Engineer: The target is an IclR family transcriptional regulator domain-containing protein from Acinetobacter.

Target sequence: MFSSHDILEVLQDIHRETGETVAIVTKNDIYLQYIQIIESVHALRFHVDENAIRPLTMSSNGWMLMSTMNDKAIDNTVRRANTITQKDGIRFEVDDMMARIRQVREQGYASAEHIPFVGGGTICVLLPMTIQGQPVTMGLGGALDRIKQNYDHYLELLLNGVQQLKKSDSFHQPIELSH

Starting binder: MLEEYENLSTEQEIQLFKAALEFEKEVFKLFKEKAKKSKGSDLSSRELMSKVFGSEAYKKAEEEVRKKLREIKNQ

Modelled complex:
């Protein structure tokens, strides 16, 4: 039987091991939605404003979430996001984003430097379950140089967290207990 | 938000993000070039990205973007 305790426990372990800001993220329409955030213990830390409205095109978590969508839905998402960001002169070419999303899908993780936060680095993975029918990512972020110095170790921790959650049988049993 | 990029004007924040996007486009271009040259090999996307990060082209692009970000910050 799955519980939110298993996801939170994995997130807490990664936070403890890294000291970095860690988060569980999903999507709402074309926007990111943060579910859980544990803030960094480092002096230079990655603060996340959970109320910021951010189209999926503008972060590695967004790219990872779009990797779960078919090509038509990705195309539509990118075009809609562009109508919002173009007032600031920010526009994503659909073919370039599509190629990026295919690479993310193949490799099973996404990462970015300076995006969405200049000076920061992010790494995220797709979790093996949905929340309210939506895909969910788990990731970390922090000062870019620290993320780069620890990149392989941090990615390994995230990927191992996915495997731990896959071994929890509760995701794969849709049967609910009677109350 | 990281401390060194706080208290900037809205225009500086947009300029910083645009510079970051151009850098990420360059990094992905390097990945696509490595992937094209590696057709027929057993290299994964992760292995290809590791080769990108170790390349002189990436190191040069990374140095250039840091310089540009500092210039925008100091406007």
């Amino acid at each position: 039987m799955f519980s939110s305790h298993d996801i939170l426990e994995v997130l807490q372990d990664i936070h403890r091991e890294t000291g970095e800001t860690v988060a569980i993220v999903t999507k709402n329409d074309i926007y990111l939605q943060y579910i859980q955030i544990i803030e960094s213990v480092h002096a230079l830390r990655f603060h996340v404003d959970e109320n910021a409205i951010r189209p999926l095109t503008m972060s590695s978590n967004g790219w990872m979430l779009m990797s779960t969508m078919n090509d038509k839905a990705i195309d539509n998402t990118v075009r809609r996001a562009n109508t919002i960001t173009q007032k600031d002169g920010i526009r994503f070419e659909v073919d370039d984003m599509m190629a990026r999303i295919r690479q993310v899908r193949e490799q099973g993780y996404a990462s970015a430097e300076h995006i969405p936060f200049v000076g920061g680095g992010t790494i995220c993975v797709l979790l093996p379950m949905t929340i309210q029918g939506q895909p969910v990512t788990m990731g970390l972020g922090g000062a870019l140089d620290r993320i780069k110095q620890n990149y392989d170790h941090y990615l390994e921790l995230l990927l191992n967290g996915v495997q731990q959650l896959k071994k929890s049988d509760s995701f794969h049993q849709p049967i609910e207990l009677s109350h | 938000m990281l401390e060194e990029y706080e208290n900037l004007s809205t225009e500086q924040e947009i300029q910083l993000f645009k510079a970051a996007l151009e850098f990420e486009k360059e990094v992905f271009k390097l990945f696509k070039e490595k992937a094209k040259k590696s057709k027929g090999s057993d290299l994964s996307s992760r292995e290809l990205m590791s080769k990108v990060f170790g390349s002189e082209a990436y190191k040069k692009a990374e140095e250039e973007v840091r310089k540009k970000l500092r210039e925008i910050k100091n406007q």

Analyst: Every structure and effect here comes from prediction, with no binding measured.

Engineer: Does the binder mutant L2N with A20Y gain or lose affinity against the reference, our best design so far?

Analyst: It is predicted to lose a great deal, so the starting design remains the reference. The binder's loop residue Leu2 rests on target Gly119 and Ala143, while polar Asn2 finds no stable partner. In helix 1, Tyr20 keeps alanine's contact with target His114 and adds Val118. Lost hydrophobic packing or crowding by the ring could be responsible.

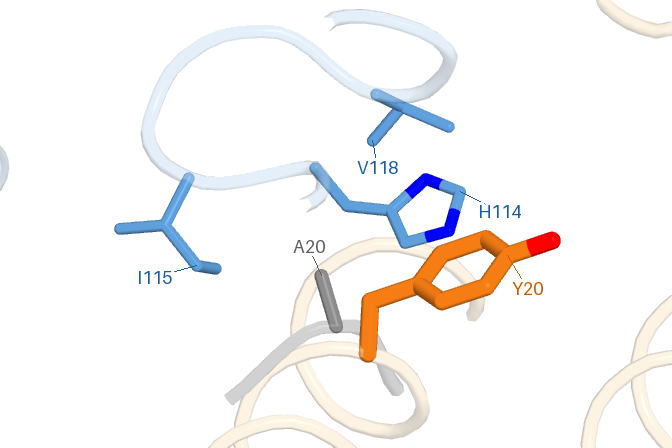
A20Y beside target His114, Ile115 and Val118, with the old side chain gray, the new one orange and target residues blue. Here and below, any dashes link polar atoms that lie close in one sampled model; a bond that most other predictions lack is treated as absent in the text.

Engineer: What's the verdict on F28T with S45H?

Analyst: Strongly unfavourable in the prediction, with no reliable bound arrangement. In the reference, Phe28 of helix 1 lies against target Ala99, Arg100 and Gln103, and Ser45 of helix 2 hydrogen-bonds to target Glu106. Threonine suits helices poorly and histidine needs more room than serine, but their effects can't be separated.

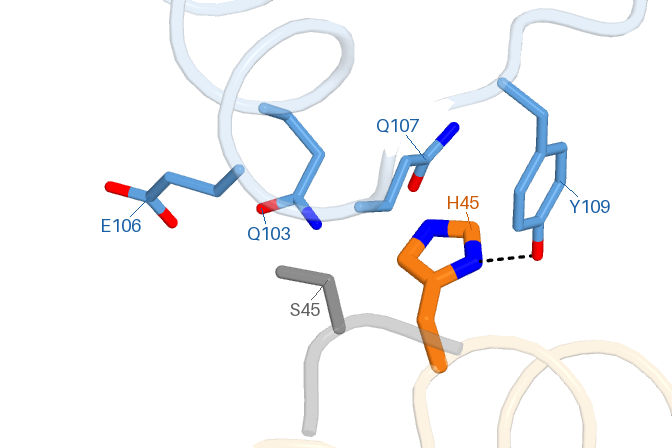
S45H near target Gln103, Glu106, Gln107 and Tyr109.

Engineer: Is K18N with A20D likely to harm binding?

Analyst: Yes, severely, by the model, which cannot place this mutant confidently. Binder Lys18 normally stretches along target Gly89 and Ile90 and hydrogen-bonds to the backbone of Asp88. Asparagine may be too short for that, while Asp20 would put a charge where a methyl group meets target His114.

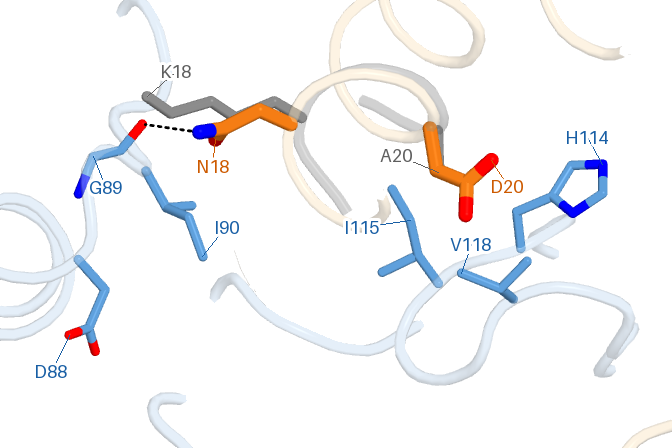
A20D and K18N with target Asp88, Gly89, Ile90 and His114.

Engineer: Is binding diminished with L2E and F28W?

Analyst: Yes, predicted binding is diminished. Binder Glu2 gives up leucine's packing and only grazes target Leu44, Arg45 and His47. Trp28 keeps phenylalanine's partners, but nearby binder Glu24 loses a hydrogen bond to target Arg100. As with asparagine, a polar side chain may be a poor match for position 2.

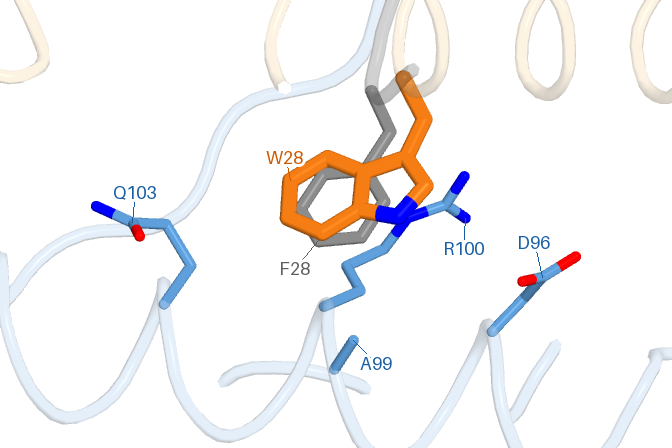
F28W against target Ala99, Arg100 and Gln103.

Engineer: Does F17W with K18L gain or lose affinity?

Analyst: It loses heavily in the prediction, and no dependable complex emerges. Binder Phe17, in helix 1, sits among target Met58, Ile90, Ile115 and Pro116, a hydrophobic cluster that tryptophan may overfill. Leucine at 18 also lacks the amino group that lysine offers the target backbone.

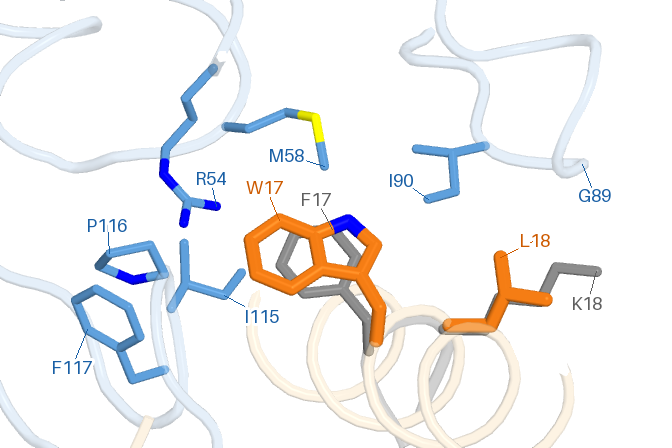
F17W and K18L near target Met58, Gly89, Ile90, Ile115 and Pro116.

Engineer: What's the verdict on F31L with M49V?

Analyst: Unfavourable, with much weaker predicted binding. Shrinking Phe31 in helix 1 removes its steady contact with target Gln103. In helix 2, Met49 only brushes target Gln103 and Gln107, whereas Val49 meets Tyr151. The new contact apparently doesn't compensate, though either substitution could carry the cost.

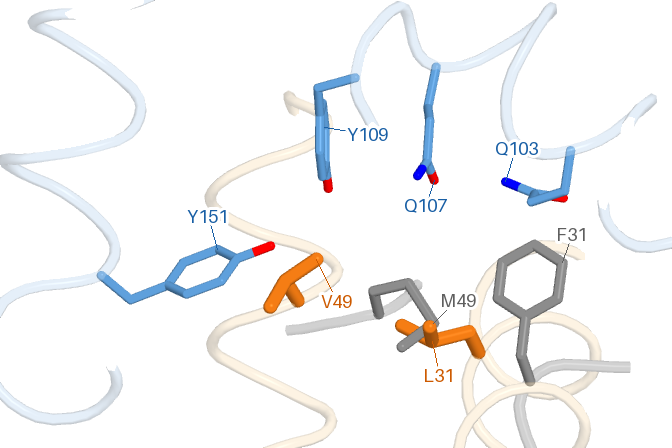
M49V and F31L with target Gln103, Gln107 and Tyr151.

Engineer: Is E62L with L69R likely to be harmful?

Analyst: Yes, likely very harmful, and the model settles on no convincing placement. Both positions are in helix 3, where Glu62 forms a salt bridge with target Lys148 and Leu69 covers target His114 and Val118. The mutant removes that charge pair and brings a charge to a largely nonpolar contact. Both are plausible liabilities.

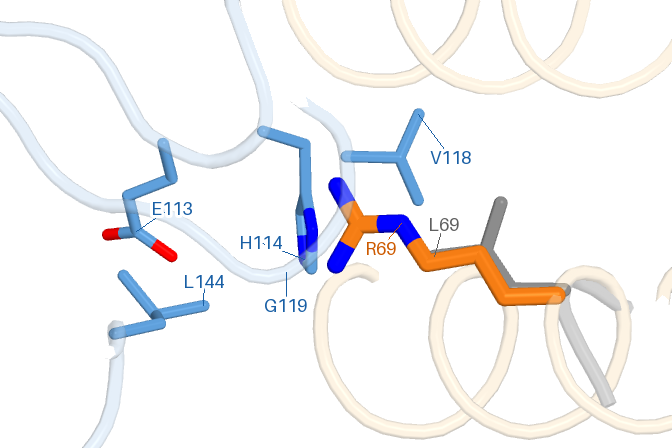
L69R, laid onto the earlier design's pose, near target His114 and Val118.

Engineer: Is binding diminished with I14T and K25W?

Analyst: Yes, greatly, according to the prediction. In helix 1, Thr14 still touches target Asp88, as isoleucine does. Lys25 hardly reaches the target, while Trp25 lies against its Asp96, Met97 and Arg100. However, binder Lys18 loses its hydrogen bond and binder Tyr5 leaves target Gly119, so the added bulk may shift the binder.

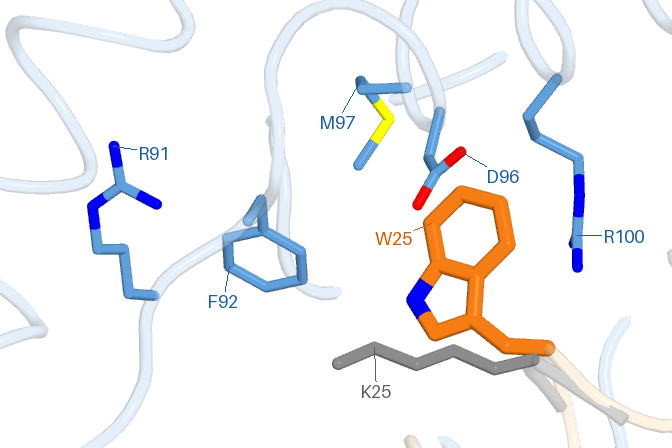
K25W with target Asp96, Met97 and Arg100.

Engineer: Does K32H with L69T gain or lose affinity?

Analyst: The model predicts a large loss. Position 32, in helix 1, makes only glancing contact with either side chain. Thr69 keeps target Val118 but loses His114. Together with the arginine mutant, this suggests that position 69 needs a sizeable nonpolar group.

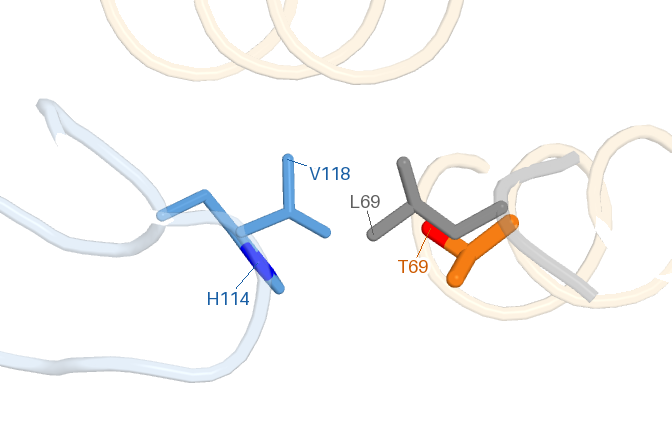
L69T beside target His114 and Val118.

Engineer: What's the verdict on E24D with F28L?

Analyst: Neutral. Predicted binding is about unchanged, and the reference stays. In helix 1, Asp24 keeps glutamate's salt bridge to target Arg100 and contact with Ile115, but drops its backbone-mediated hydrogen bonds and contact with Ala112. Leu28 touches only target Ala99. Those lost contacts may be dispensable, or the substitutions may offset each other.

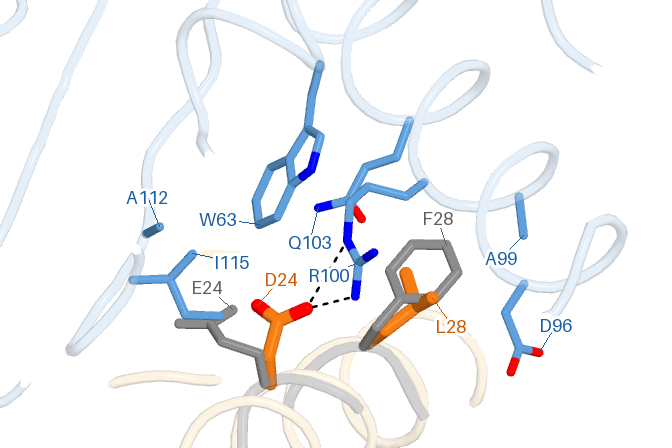
E24D and F28L with target Ala99, Arg100, Ala112 and Ile115.

Engineer: Is E4A with S45A likely to be harmful?

Analyst: Yes, the prediction indicates harm. Binder loop position 4 has no stable target contact either way. Ala45 stays against target Gln107 but has no hydroxyl to bond with Glu106, and neighbouring binder Arg46 leaves target Tyr109. The missing hydroxyl is a possible cause, though it isn't tested alone.

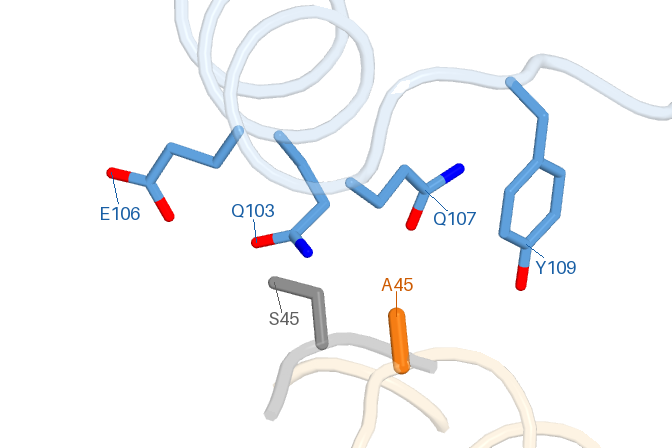
S45A near target Glu106, Gln107 and Tyr109.

Engineer: Is binding diminished with L21Q and Y58M?

Analyst: Yes, sharply in the model, which gives no trustworthy pose. Leu21 in helix 1 normally meets the hydrophobic target residues Phe92 and Ile115, which should suit glutamine less. Tyr58 in helix 3 hydrogen-bonds to target Glu113 and Lys148, something methionine's side chain is ill equipped to do.

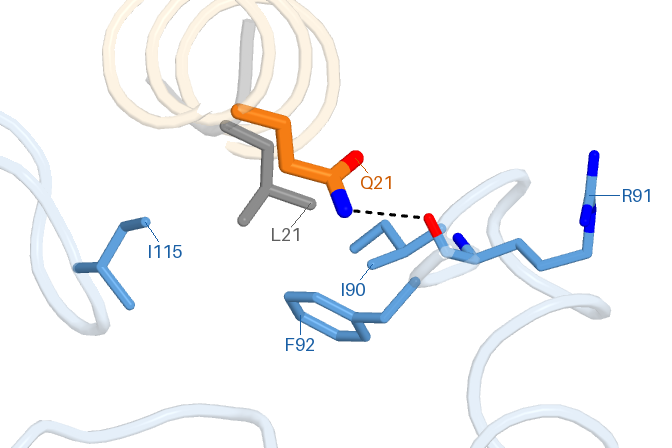
L21Q beside target Ile90, Phe92 and Ile115.

Engineer: Does F17Y with Y58W gain or lose affinity?

Analyst: It is predicted to lose a lot, again with no reliable placement. Binder Tyr17 would bring a hydroxyl into the target's hydrophobic cluster, and Trp58 removes the hydroxyl suited to bridging target Glu113 and Lys148. Keeping both positions aromatic is apparently not enough.

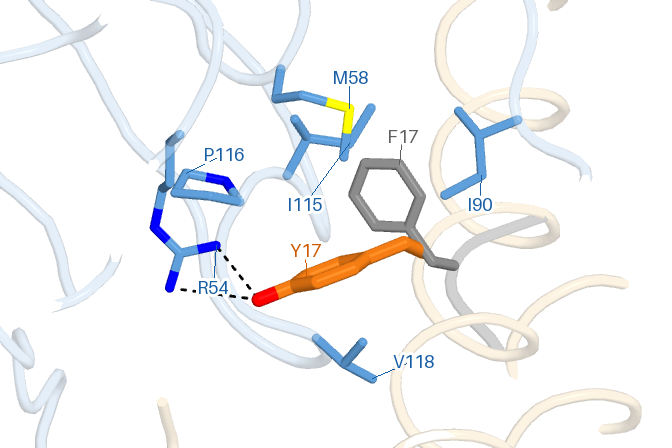
F17Y among target Met58, Ile90, Ile115 and Pro116.

Engineer: What's the verdict on F28Y with R66E?

Analyst: Very unfavourable for predicted binding. Binder Tyr28 keeps the ring's contacts and adds a hydrogen bond to the backbone of target Ala99. In helix 3, Glu66 loses arginine's salt bridge with target Asp145 and finds no replacement. Repulsion between the two acids is a reasonable suspect.

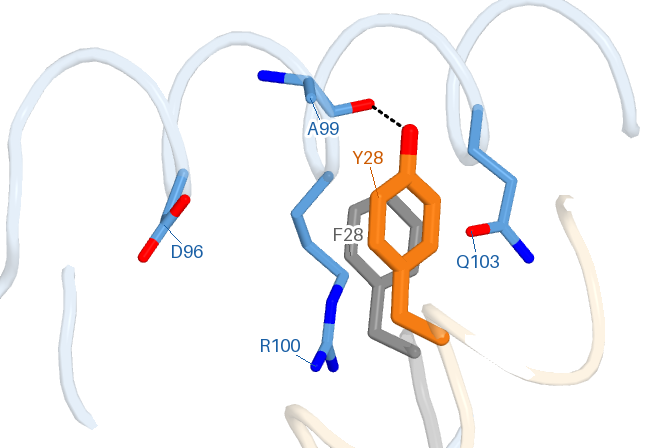
F28Y against target Ala99, Arg100 and Gln103.

Engineer: Is L21W with F28E likely to be harmful?

Analyst: No, likely neutral in the model, so neither is kept. Binder Trp21 retains target Phe92 and trades Ile115 for Trp63, Asp96, Met97 and Arg100. Glu28 swaps much of the ring's packing for a salt bridge and backbone hydrogen bond with target Arg100. Losses elsewhere, including binder Phe17's contact with target Pro116, may cancel these gains.

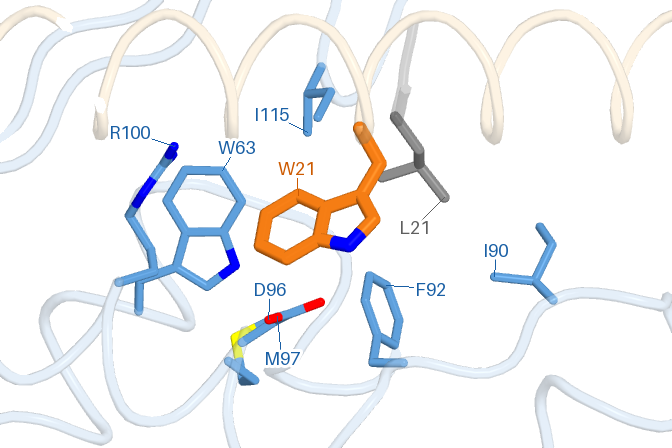
L21W with target Trp63, Phe92, Asp96, Met97 and Arg100.

Engineer: Is binding diminished with L16A and L69F?

Analyst: No, it is predicted to be enhanced, and this mutant becomes the reference. Ala16 in helix 1 largely withdraws from target Val118, while Phe69 covers His114 and Val118 as leucine does. The ring may fill that surface better, perhaps using room that alanine frees. Binder Ser45 loses its bond to target Glu106 here, so that bond seems dispensable.

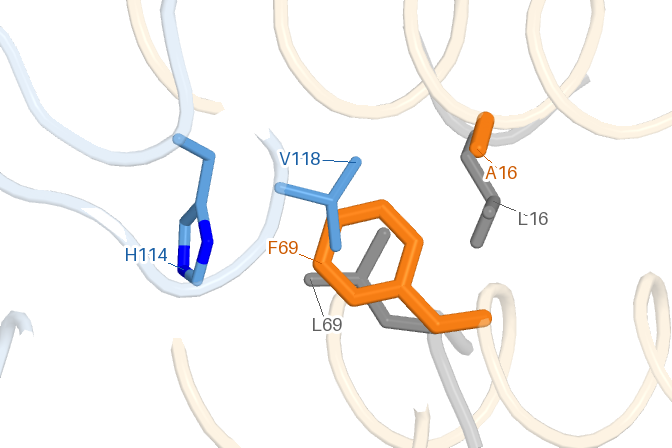
L69F and L16A beside target His114 and Val118.

Engineer: Does adding L2M and F53W gain or lose affinity?

Analyst: It gains predicted affinity, and both carry forward. Binder Leu2 only skims target Gly119 in the reference, but Met2 nestles against Leu44, Arg45, Phe46, Gly119, Gly120, Gly142 and Ala143. A flexible hydrophobic chain seems to suit this site better than the polar ones. In helix 2, Trp53 keeps phenylalanine's packing on target Lys148 and Tyr151 and adds a hydrogen bond to Glu113. Either could drive the gain.

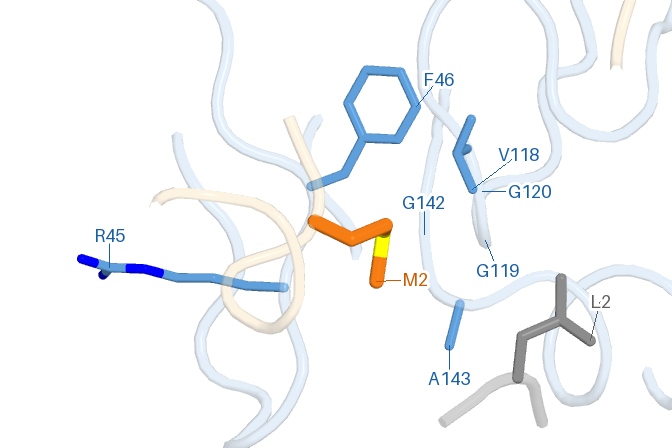
L2M, with the old binder laid onto the new pose, near target Arg45, Phe46, Gly119, Gly120 and Ala143.

Engineer: What's the verdict on adding E13K and E24D?

Analyst: Favourable: predicted binding improves, and both are kept. Position 13 has no lasting target contact before or after. Binder Asp24 retains target Arg100 and Ile115 and, despite losing hydrogen bonds, no longer sits close to the like charge of Glu113. At the N-terminus, Met2 loses some packing, but it and Tyr5 gain target Phe117, and Tyr5 bonds to the Val118 backbone. Reduced repulsion may help, but E24D with F28L is neutral in the model, so aspartate can't take sole credit.

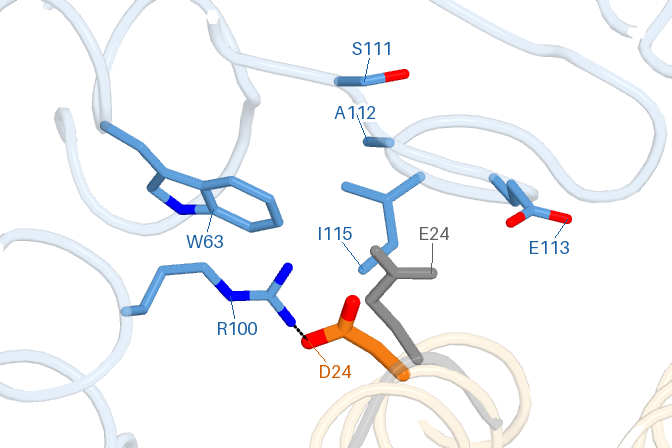
E24D with target Arg100, Ala112, Glu113 and Ile115.

Engineer: Which design is best overall?

Analyst: This last mutant, carrying L2M, E13K, L16A, E24D, F53W and L69F. Its interface is modelled confidently, and its predicted binding is far better than the starting design's.

Final binder: MMEEYENLSTEQKIQAFKAALEFDKEVFKLFKEKAKKSKGSDLSSRELMSKVWGSEAYKKAEEEVRKKFREIKNQ

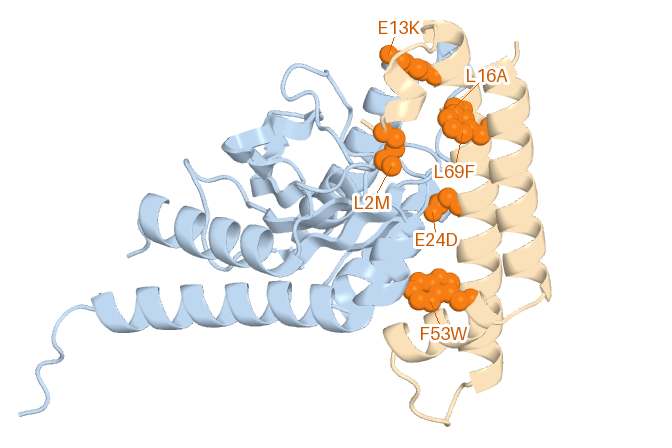
The whole final complex, with the target pale blue, the binder pale orange and side chains that differ from the start as orange spheres.

Engineer: What does this target want from a binder?

Analyst: The predictions favour hydrophobic packing framed by matched polar groups, though paired substitutions leave individual roles uncertain. On binder helix 1, they favour Phe17 in the cluster around target Met58 and Ile90, a nonpolar residue at 21 against Phe92, and a small one at 20 against His114. Binder Lys18 reaches the target's Asp88 backbone, an acid at 24 pairs with its Arg100, and Phe31 covers its Gln103. Position 28 tolerates leucine or glutamate in some combinations.

Elsewhere, they favour flexible, hydrophobic Met2, Phe69 against target Val118 alongside a small Ala16, and Trp53 and Tyr58 hydrogen-bonding to target Glu113. Binder Ser45, Glu62 and Arg66 are worth retaining, the last opposite target Asp145.

They argue against polar side chains at binder positions 2, 21 and 69, larger rings at 17, bulk or charge at 20, and an acid at 66. Extra contacts alone are a poor guide, since several mutants add them without any predicted gain.